Mutations in a minibinder against a Clostridiales dUTP diphosphatase

A loop tyrosine of the target, with several binder side chains gathered around it, marked this site on dUTP diphosphatase from Clostridiales bacterium. Binding was never measured; all structures and effects here were computational predictions.

Target sequence: MRKFEVVKNEFLKYGVDPKDLKKPYRATKHAVCYDCFSPIDITIAPESTELVFINFKAYCNSDEGYILASTSGLGKKGIILANGIGIIESDYADNETNDGNIGFLLHNLNKTPYEVKAGDKIGQIFFFKFLTVDDDVESQTIRKGGFGSTDKK

Starting binder, 91 residues: GEEEERRKRADQLFVESQPKATALYKAAAEGVPAKELKKMARELFKVFREEKRLTEEDNPERAANLRNNEELAEELVEERAAEDAAEAAAQ

The predicted pose of the binder on its target:
Amino acid sequence: MRKFEVVKNEFLKYGVDPKDLKKPYRATKHAVCYDCFSPIDITIAPESTELVFINFKAYCNSDEGYILASTSGLGKKGIILANGIGIIESDYADNETNDGNIGFLLHNLNKTPYEVKAGDKIGQIFFFKFLTVDDDVESQTIRKGGFGSTDKK
Amino acid sequence: GEEEERRKRADQLFVESQPKATALYKAAAEGVPAKELKKMARELFKVFREEKRLTEEDNPERAANLRNNEELAEELVEERAAEDAAEAAAQ
Repeated sequence: MRKFEVVKNEFLKYGVDPKDLKKPYRATKHAVCYDCFSPIDITIAPESTELVFINFKAYCNSDEGYILASTSGLGKKGIILANGIGIIESDYADNETNDGNIGFLLHNLNKTPYEVKAGDKIGQIFFFKFLTVDDDVESQTIRKGGFGSTDKK
Repeated sequence: GEEEERRKRADQLFVESQPKATALYKAAAEGVPAKELKKMARELFKVFREEKRLTEEDNPERAANLRNNEELAEELVEERAAEDAAEAAAQ
């Protein structure tokens, strides 16, 4: 099953009413990606990075993940994802730290501030199925934390 | 618990800081005198410093970014002050 769901109230960022959130959606019939939107007005300082949460989590099957990608519109404005792309595993949803709240790590390449308005597109998501090598050894490690929690242990 | 309360307060301060930062950057772009920009920056820095204090242990990248944002705002005010001095000298 694949779906987007508002994070639990205790993990909701920015004090926004969840009814005002804009759910990720595909803009056209054949779109690959779900557009994602900022819940609030945010200013990204020159040559600086902000992690912007959308207040939605995504569920997918255990043989699937999803990618966080920037958009050409943002790229033309000098806004990139600081990590290039985000690769998110199915067990990010419902994690103990942030409930799987999807966040875009936006970096402003400009020497002037960049304004993100509430409802602006800040990135996009697509789902994928992944393959394993034939001699794969399944890890027994269970994810407990949120963003970056599996990095280098 | 105590960590959750810290995260909630840091989130509130993040939200509070955004209109202050926007107002500062817009005022600078509109040529507001450096004296007034400095006043605006001091109010923003109070929020940045408290948010930094609350996030430093749990999110050092966010705390570092807040330090950087404070430095950039200081540079903006100093640049406006230099422009104000040059404009006064030209009159």

The binder's first helix ran from target Glu10 past that tyrosine, Tyr14, to Ile42, Thr43 and Pro46. Its third helix faced target Ser48, Thr49 and Glu50. Each mutant was made from, and compared with, the best design so far, called the parent.

1. Isoleucine went in place of binder Asn69, a third-helix residue hydrogen-bonded to target Ser48 and Glu50. Predicted affinity fell, and the parent was kept. The mutant could not be placed reliably on the target, possibly because a hydrocarbon side chain offered those polar partners no hydrogen bonds.

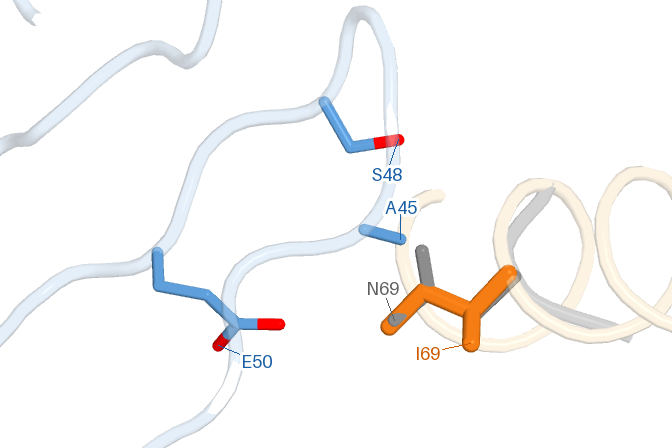
Isoleucine (orange) in place of binder Asn69 (gray), overlaid on the parent's pose, with target Ala45, Ser48 and Glu50 in blue. Only one of the repeated predictions is pictured each time, with dashes for its possible hydrogen bonds; the discussion ignores those that don't recur across predictions.

2. Arginine was put in place of binder Asn65, which hydrogen-bonded from the third helix to target Glu50 and the Thr49 backbone. The mutant scored below the parent and was dropped. Its position on the target was uncertain, so no contacts could explain the result.

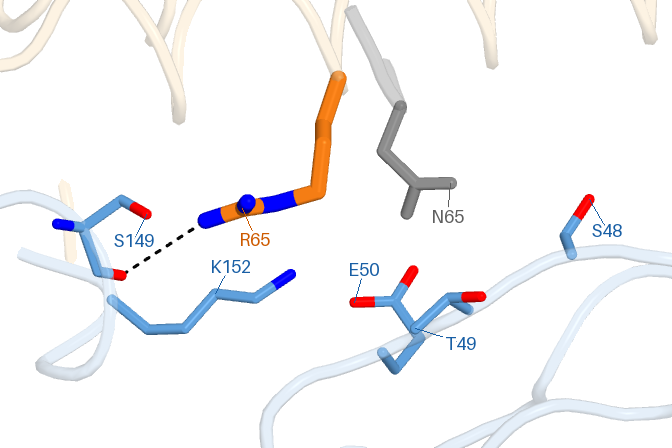
Arginine in place of binder Asn65, with target Ser48, Thr49 and Glu50.

3. Leucine in place of binder Asn69 again changed the partner of target Ser48 and Glu50. The mutation was predicted to be deleterious, and asparagine stayed. As with isoleucine, no dependable binding mode emerged, suggesting that lost polarity mattered more than side-chain branching.

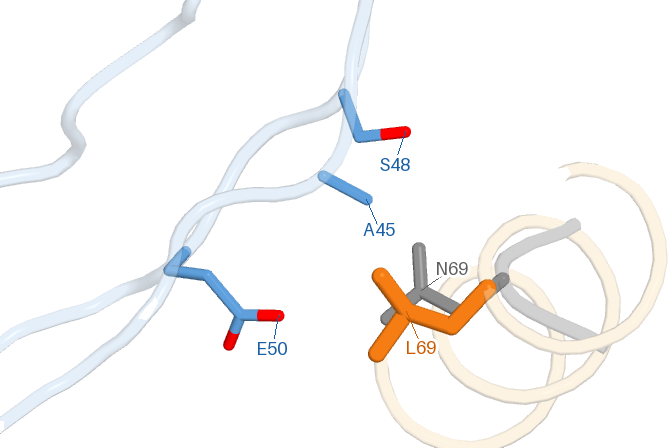
Leucine in place of binder Asn69, overlaid on the parent's pose, with target Ala45, Ser48 and Glu50.

4. Early in the first helix, leucine went in place of binder Glu4, which only grazed target Glu10. Predicted affinity rose, and this mutant became the parent. Leu4 rested against that glutamate, probably covering its aliphatic stem while removing a negative charge from its neighborhood.

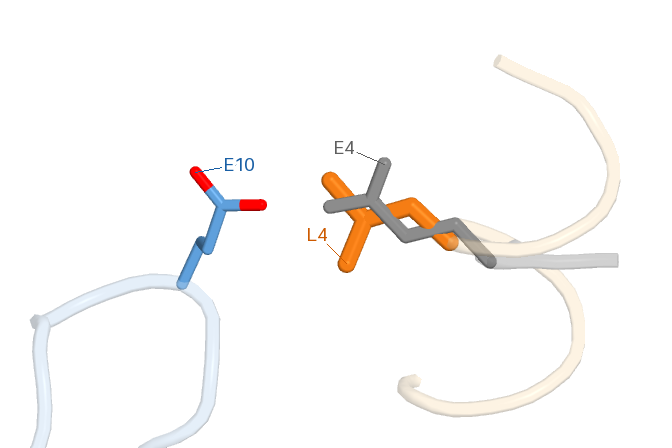
Leucine in place of binder Glu4, with target Glu10.

5. Phenylalanine was tried in place of binder Arg62, which formed a salt bridge from the third helix to target Glu50. Predicted binding was weaker, so arginine remained. The ring found no lasting partner, and binder Asn69 lost its hydrogen bond to target Ser48. A salt bridge gained between binder Asp11 and target Lys13 apparently did not compensate for the lost charge pairing.

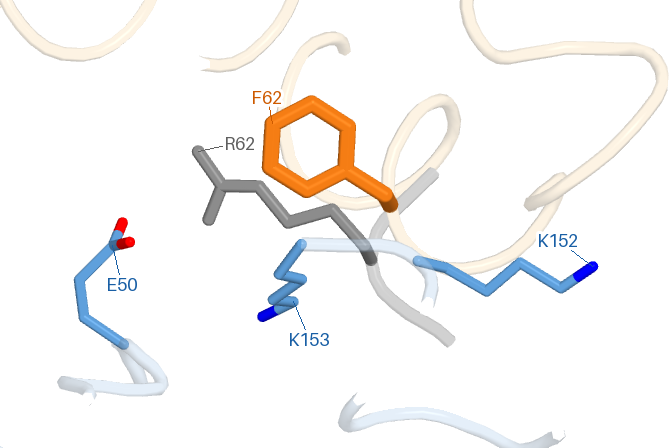
Phenylalanine in place of binder Arg62, with target Glu50, Lys152 and Lys153.

6. This mutant carried phenylalanine in place of binder Lys8, a first-helix residue lying against target Glu10. It scored far below the parent and was discarded. The complex had no trustworthy arrangement. A flexible, positive side chain plausibly suited the acidic neighbor better than a bulky ring did.

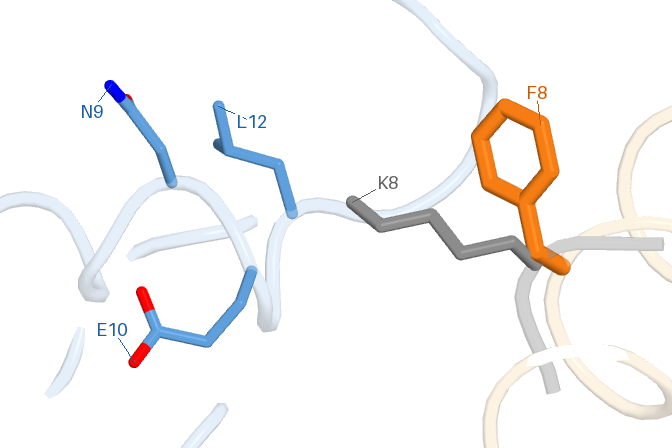
Phenylalanine in place of binder Lys8, with target Asn9, Glu10 and Leu12.

7. Alanine went in place of binder Arg7, which reached from the first helix to hydrogen-bond with the backbone of target Thr97. The mutation was predicted to be neutral and was not carried forward. Alanine made no persistent contact, and binder Leu4, Tyr25 and Asn69 lost their respective interactions with target Glu10, Ala45 and Glu50. The arginine's bond seemed dispensable, though why the other losses cost so little was unclear.

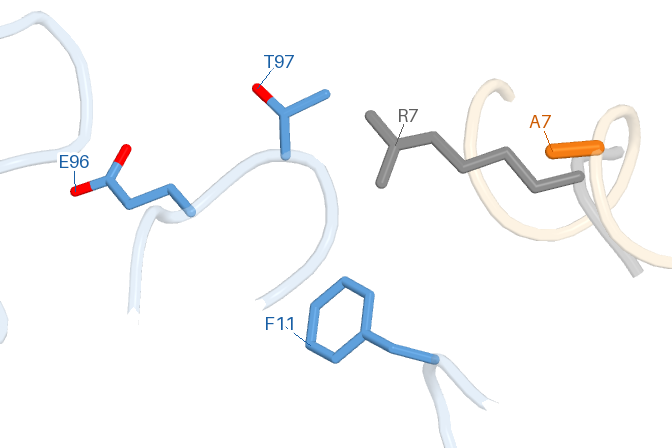
Alanine in place of binder Arg7, with target Phe11, Glu96 and Thr97.

8. Tyrosine was put in place of binder Asp11, a first-helix residue that sat against target Lys13 and Tyr14 and hydrogen-bonded to the latter's backbone. Predicted affinity fell sharply, and the parent stood. The mutant's placement was unreliable. The loop probably needed a small hydrogen-bond acceptor near its backbone, a role the large ring could not fill.

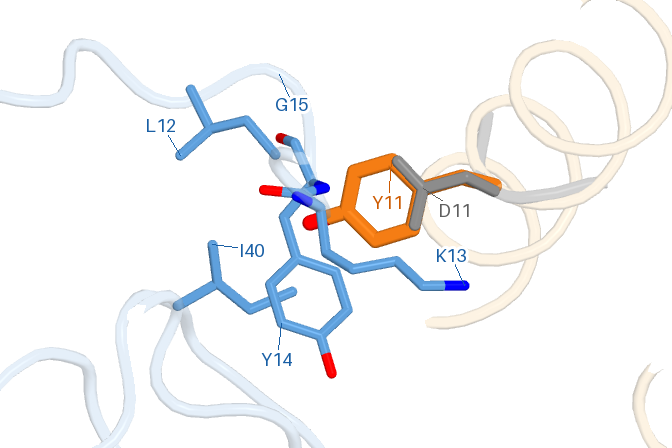
Tyrosine in place of binder Asp11, overlaid on the parent's pose, with target Lys13, Tyr14 and Gly15.

9. One helical turn along, methionine went in place of binder Val15, which touched target Tyr14. Predicted binding weakened, and valine was retained. Methionine reached both Tyr14 and Ile40 of the target, while binder Asp11 gained a salt bridge to target Lys13 and binder Asn65 settled against target Thr49. These added contacts did not explain the decline.

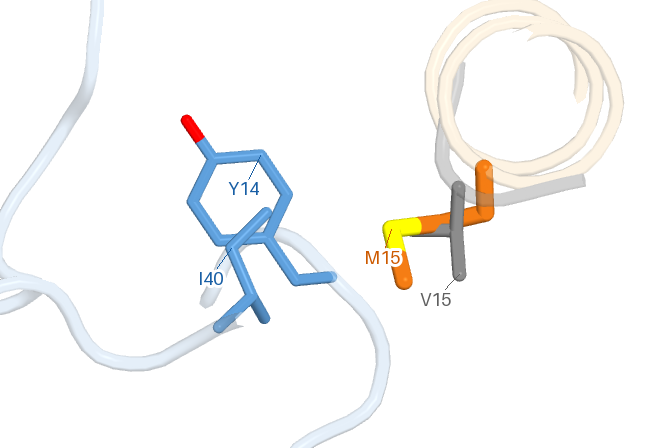
Methionine in place of binder Val15, with target Tyr14 and Ile40.

10. Leucine was tried in place of binder Ala21, a first-helix residue with no consistent target contact. The mutant scored far above the parent and replaced it. Leu21 lay against target Thr43, probably filling space beside the strand that alanine could not reach. Binder Asp11 gained its salt bridge to target Lys13, while binder Tyr25 left target Thr43 and binder Asn69 lost its bond to target Ser48.

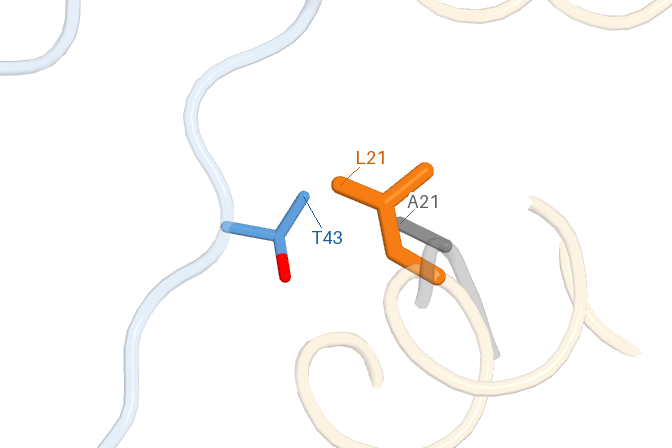
Leucine in place of binder Ala21, with target Thr43.

11. Proline went in place of binder Leu21, the new neighbor of target Thr43. The mutation was predicted to be strongly deleterious, so leucine stayed. Proline only brushed the threonine and, lacking a backbone amide hydrogen, may also have distorted the first helix.

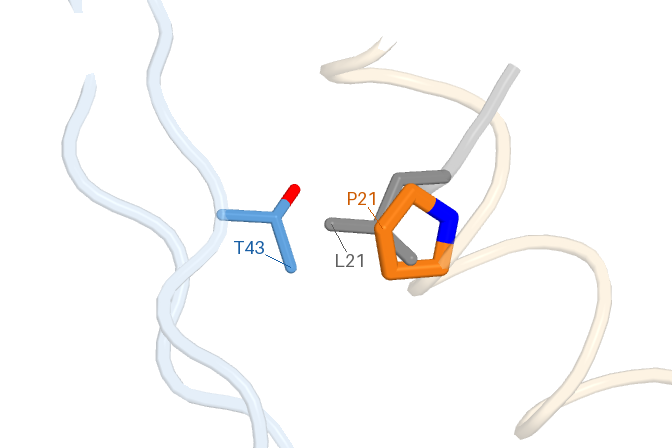
Proline in place of binder Leu21, with target Thr43.

12. In the second helix, aspartate went in place of binder Glu51, which had no regular partner on the target. Predicted affinity was essentially unchanged, and the parent was kept. Aspartate likewise found no partner, although binder Asn69 lost its hydrogen bond to target Glu50. Shortening an acid outside the interface presumably mattered little.

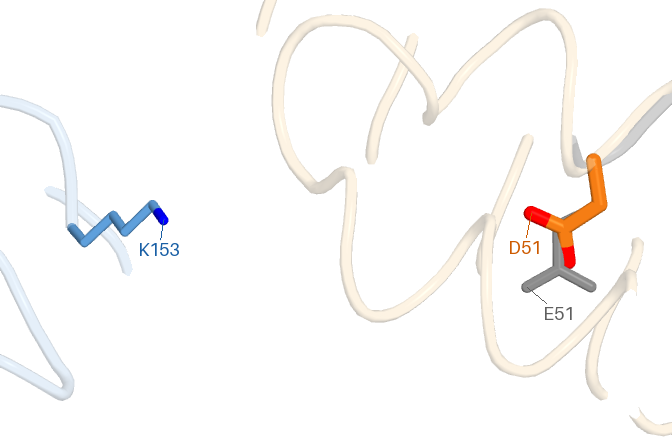
Aspartate in place of binder Glu51, with target Lys153.

13. Phenylalanine was put in place of binder Leu72, which skimmed target Ala45, Pro46 and Ser48 from the third helix. The mutant scored below the parent and was set aside. The ring pressed against target Pro46 and binder Tyr25 regained target Thr43, but binder Asn68 lost its hydrogen bond to target Ser48. The extra bulk may have disturbed that polar contact.

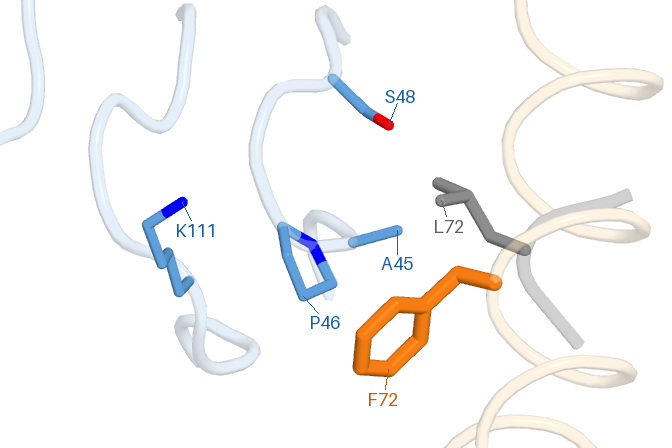
Phenylalanine in place of binder Leu72, with target Ala45, Pro46 and Ser48.

14. Arginine in place of binder Asn65 was tried again, in a parent whose asparagine hydrogen-bonded to the backbone of target Thr49. This time it was predicted to be beneficial, and the mutant became the parent. Arg65 lay along target Thr49 and formed a salt bridge with target Glu50, which binder Phe14 now also touched. That glutamate lost its bonds to binder Arg62 and Asn69, while target Lys13 lost its salt bridge to binder Asp11 and had the like-charged Arg62 nearby. Combining packing and charge pairing in one side chain apparently outweighed these costs. Only Leu4 and Leu21 distinguished this binder from mutant 2, so one or both may have steadied a pose that the arginine could use.

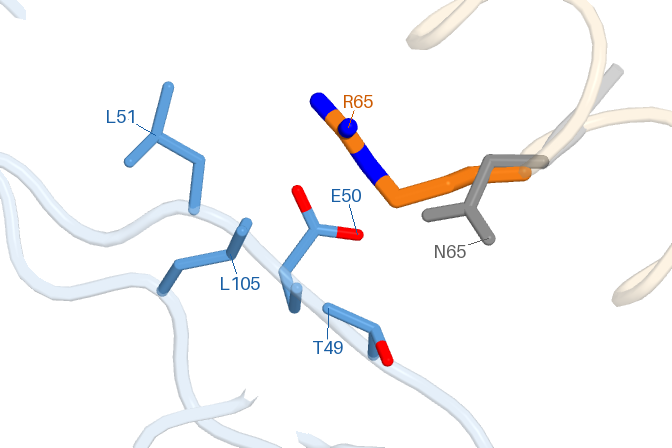
Arginine in place of binder Asn65, with target Thr49, Glu50, Leu51 and Leu105.

15. Leucine went in place of binder Arg65, the partner of target Thr49 and Glu50. Predicted binding was much weaker, and arginine was retained. Leucine still touched the threonine, while binder Arg62 left target Lys13 and paired with the glutamate again. That did not rescue the mutant, suggesting that the salt bridge was worth more from position 65.

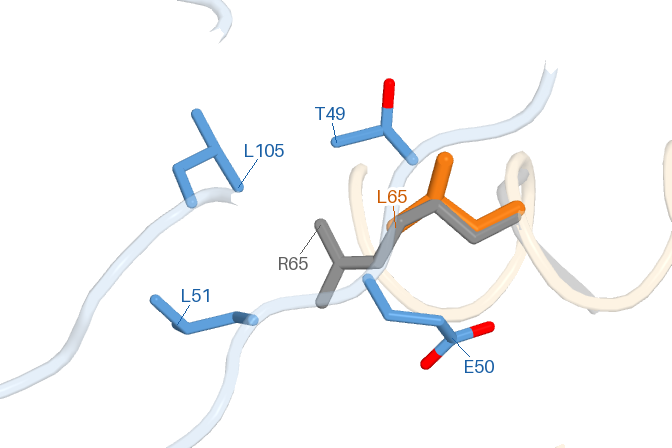
Leucine in place of binder Arg65, with target Thr49, Glu50, Leu51 and Leu105.

The best design was mutant 14, with leucine in place of Glu4, leucine in place of Ala21 and arginine in place of Asn65. It scored far above the starting binder, and its interface was predicted with confidence.

Final binder: GEELERRKRADQLFVESQPKLTALYKAAAEGVPAKELKKMARELFKVFREEKRLTEEDNPERAARLRNNEELAEELVEERAAEDAAEAAAQ

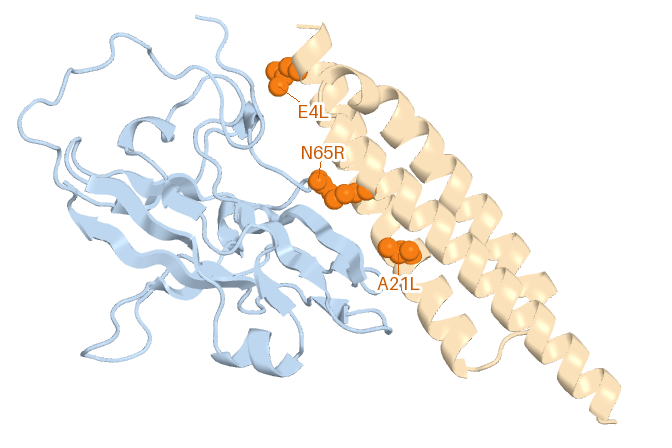
The final complex, with the target pale blue, the binder pale orange and the side chains that differ from the start as orange spheres.

Along the binder's first helix, the predictions favored leucine at position 4 and lysine at 8 against target Glu10, a small acceptor such as Asp11 at the backbone of target Tyr14, and compact Val15 beside that tyrosine. The largest gain came from a helix-compatible hydrophobic side chain at position 21, against target Thr43. Binder Phe14, Gln18, Thr22 and Tyr25 also carried this face, from target Tyr14 through Ile42 and Thr43 to Pro46 and Pro113, but were never varied.

On the binder's third helix, the predictions favored polar side chains: asparagine at 69, a preserved hydrogen bond from Asn68 to target Ser48, and, once both leucines were present, arginine at 65 for target Thr49 and Glu50. They disfavored aromatic rings at binder positions 8, 11, 62 and 72, methionine at 15, proline at 21, and aliphatic replacements at 65 and 69.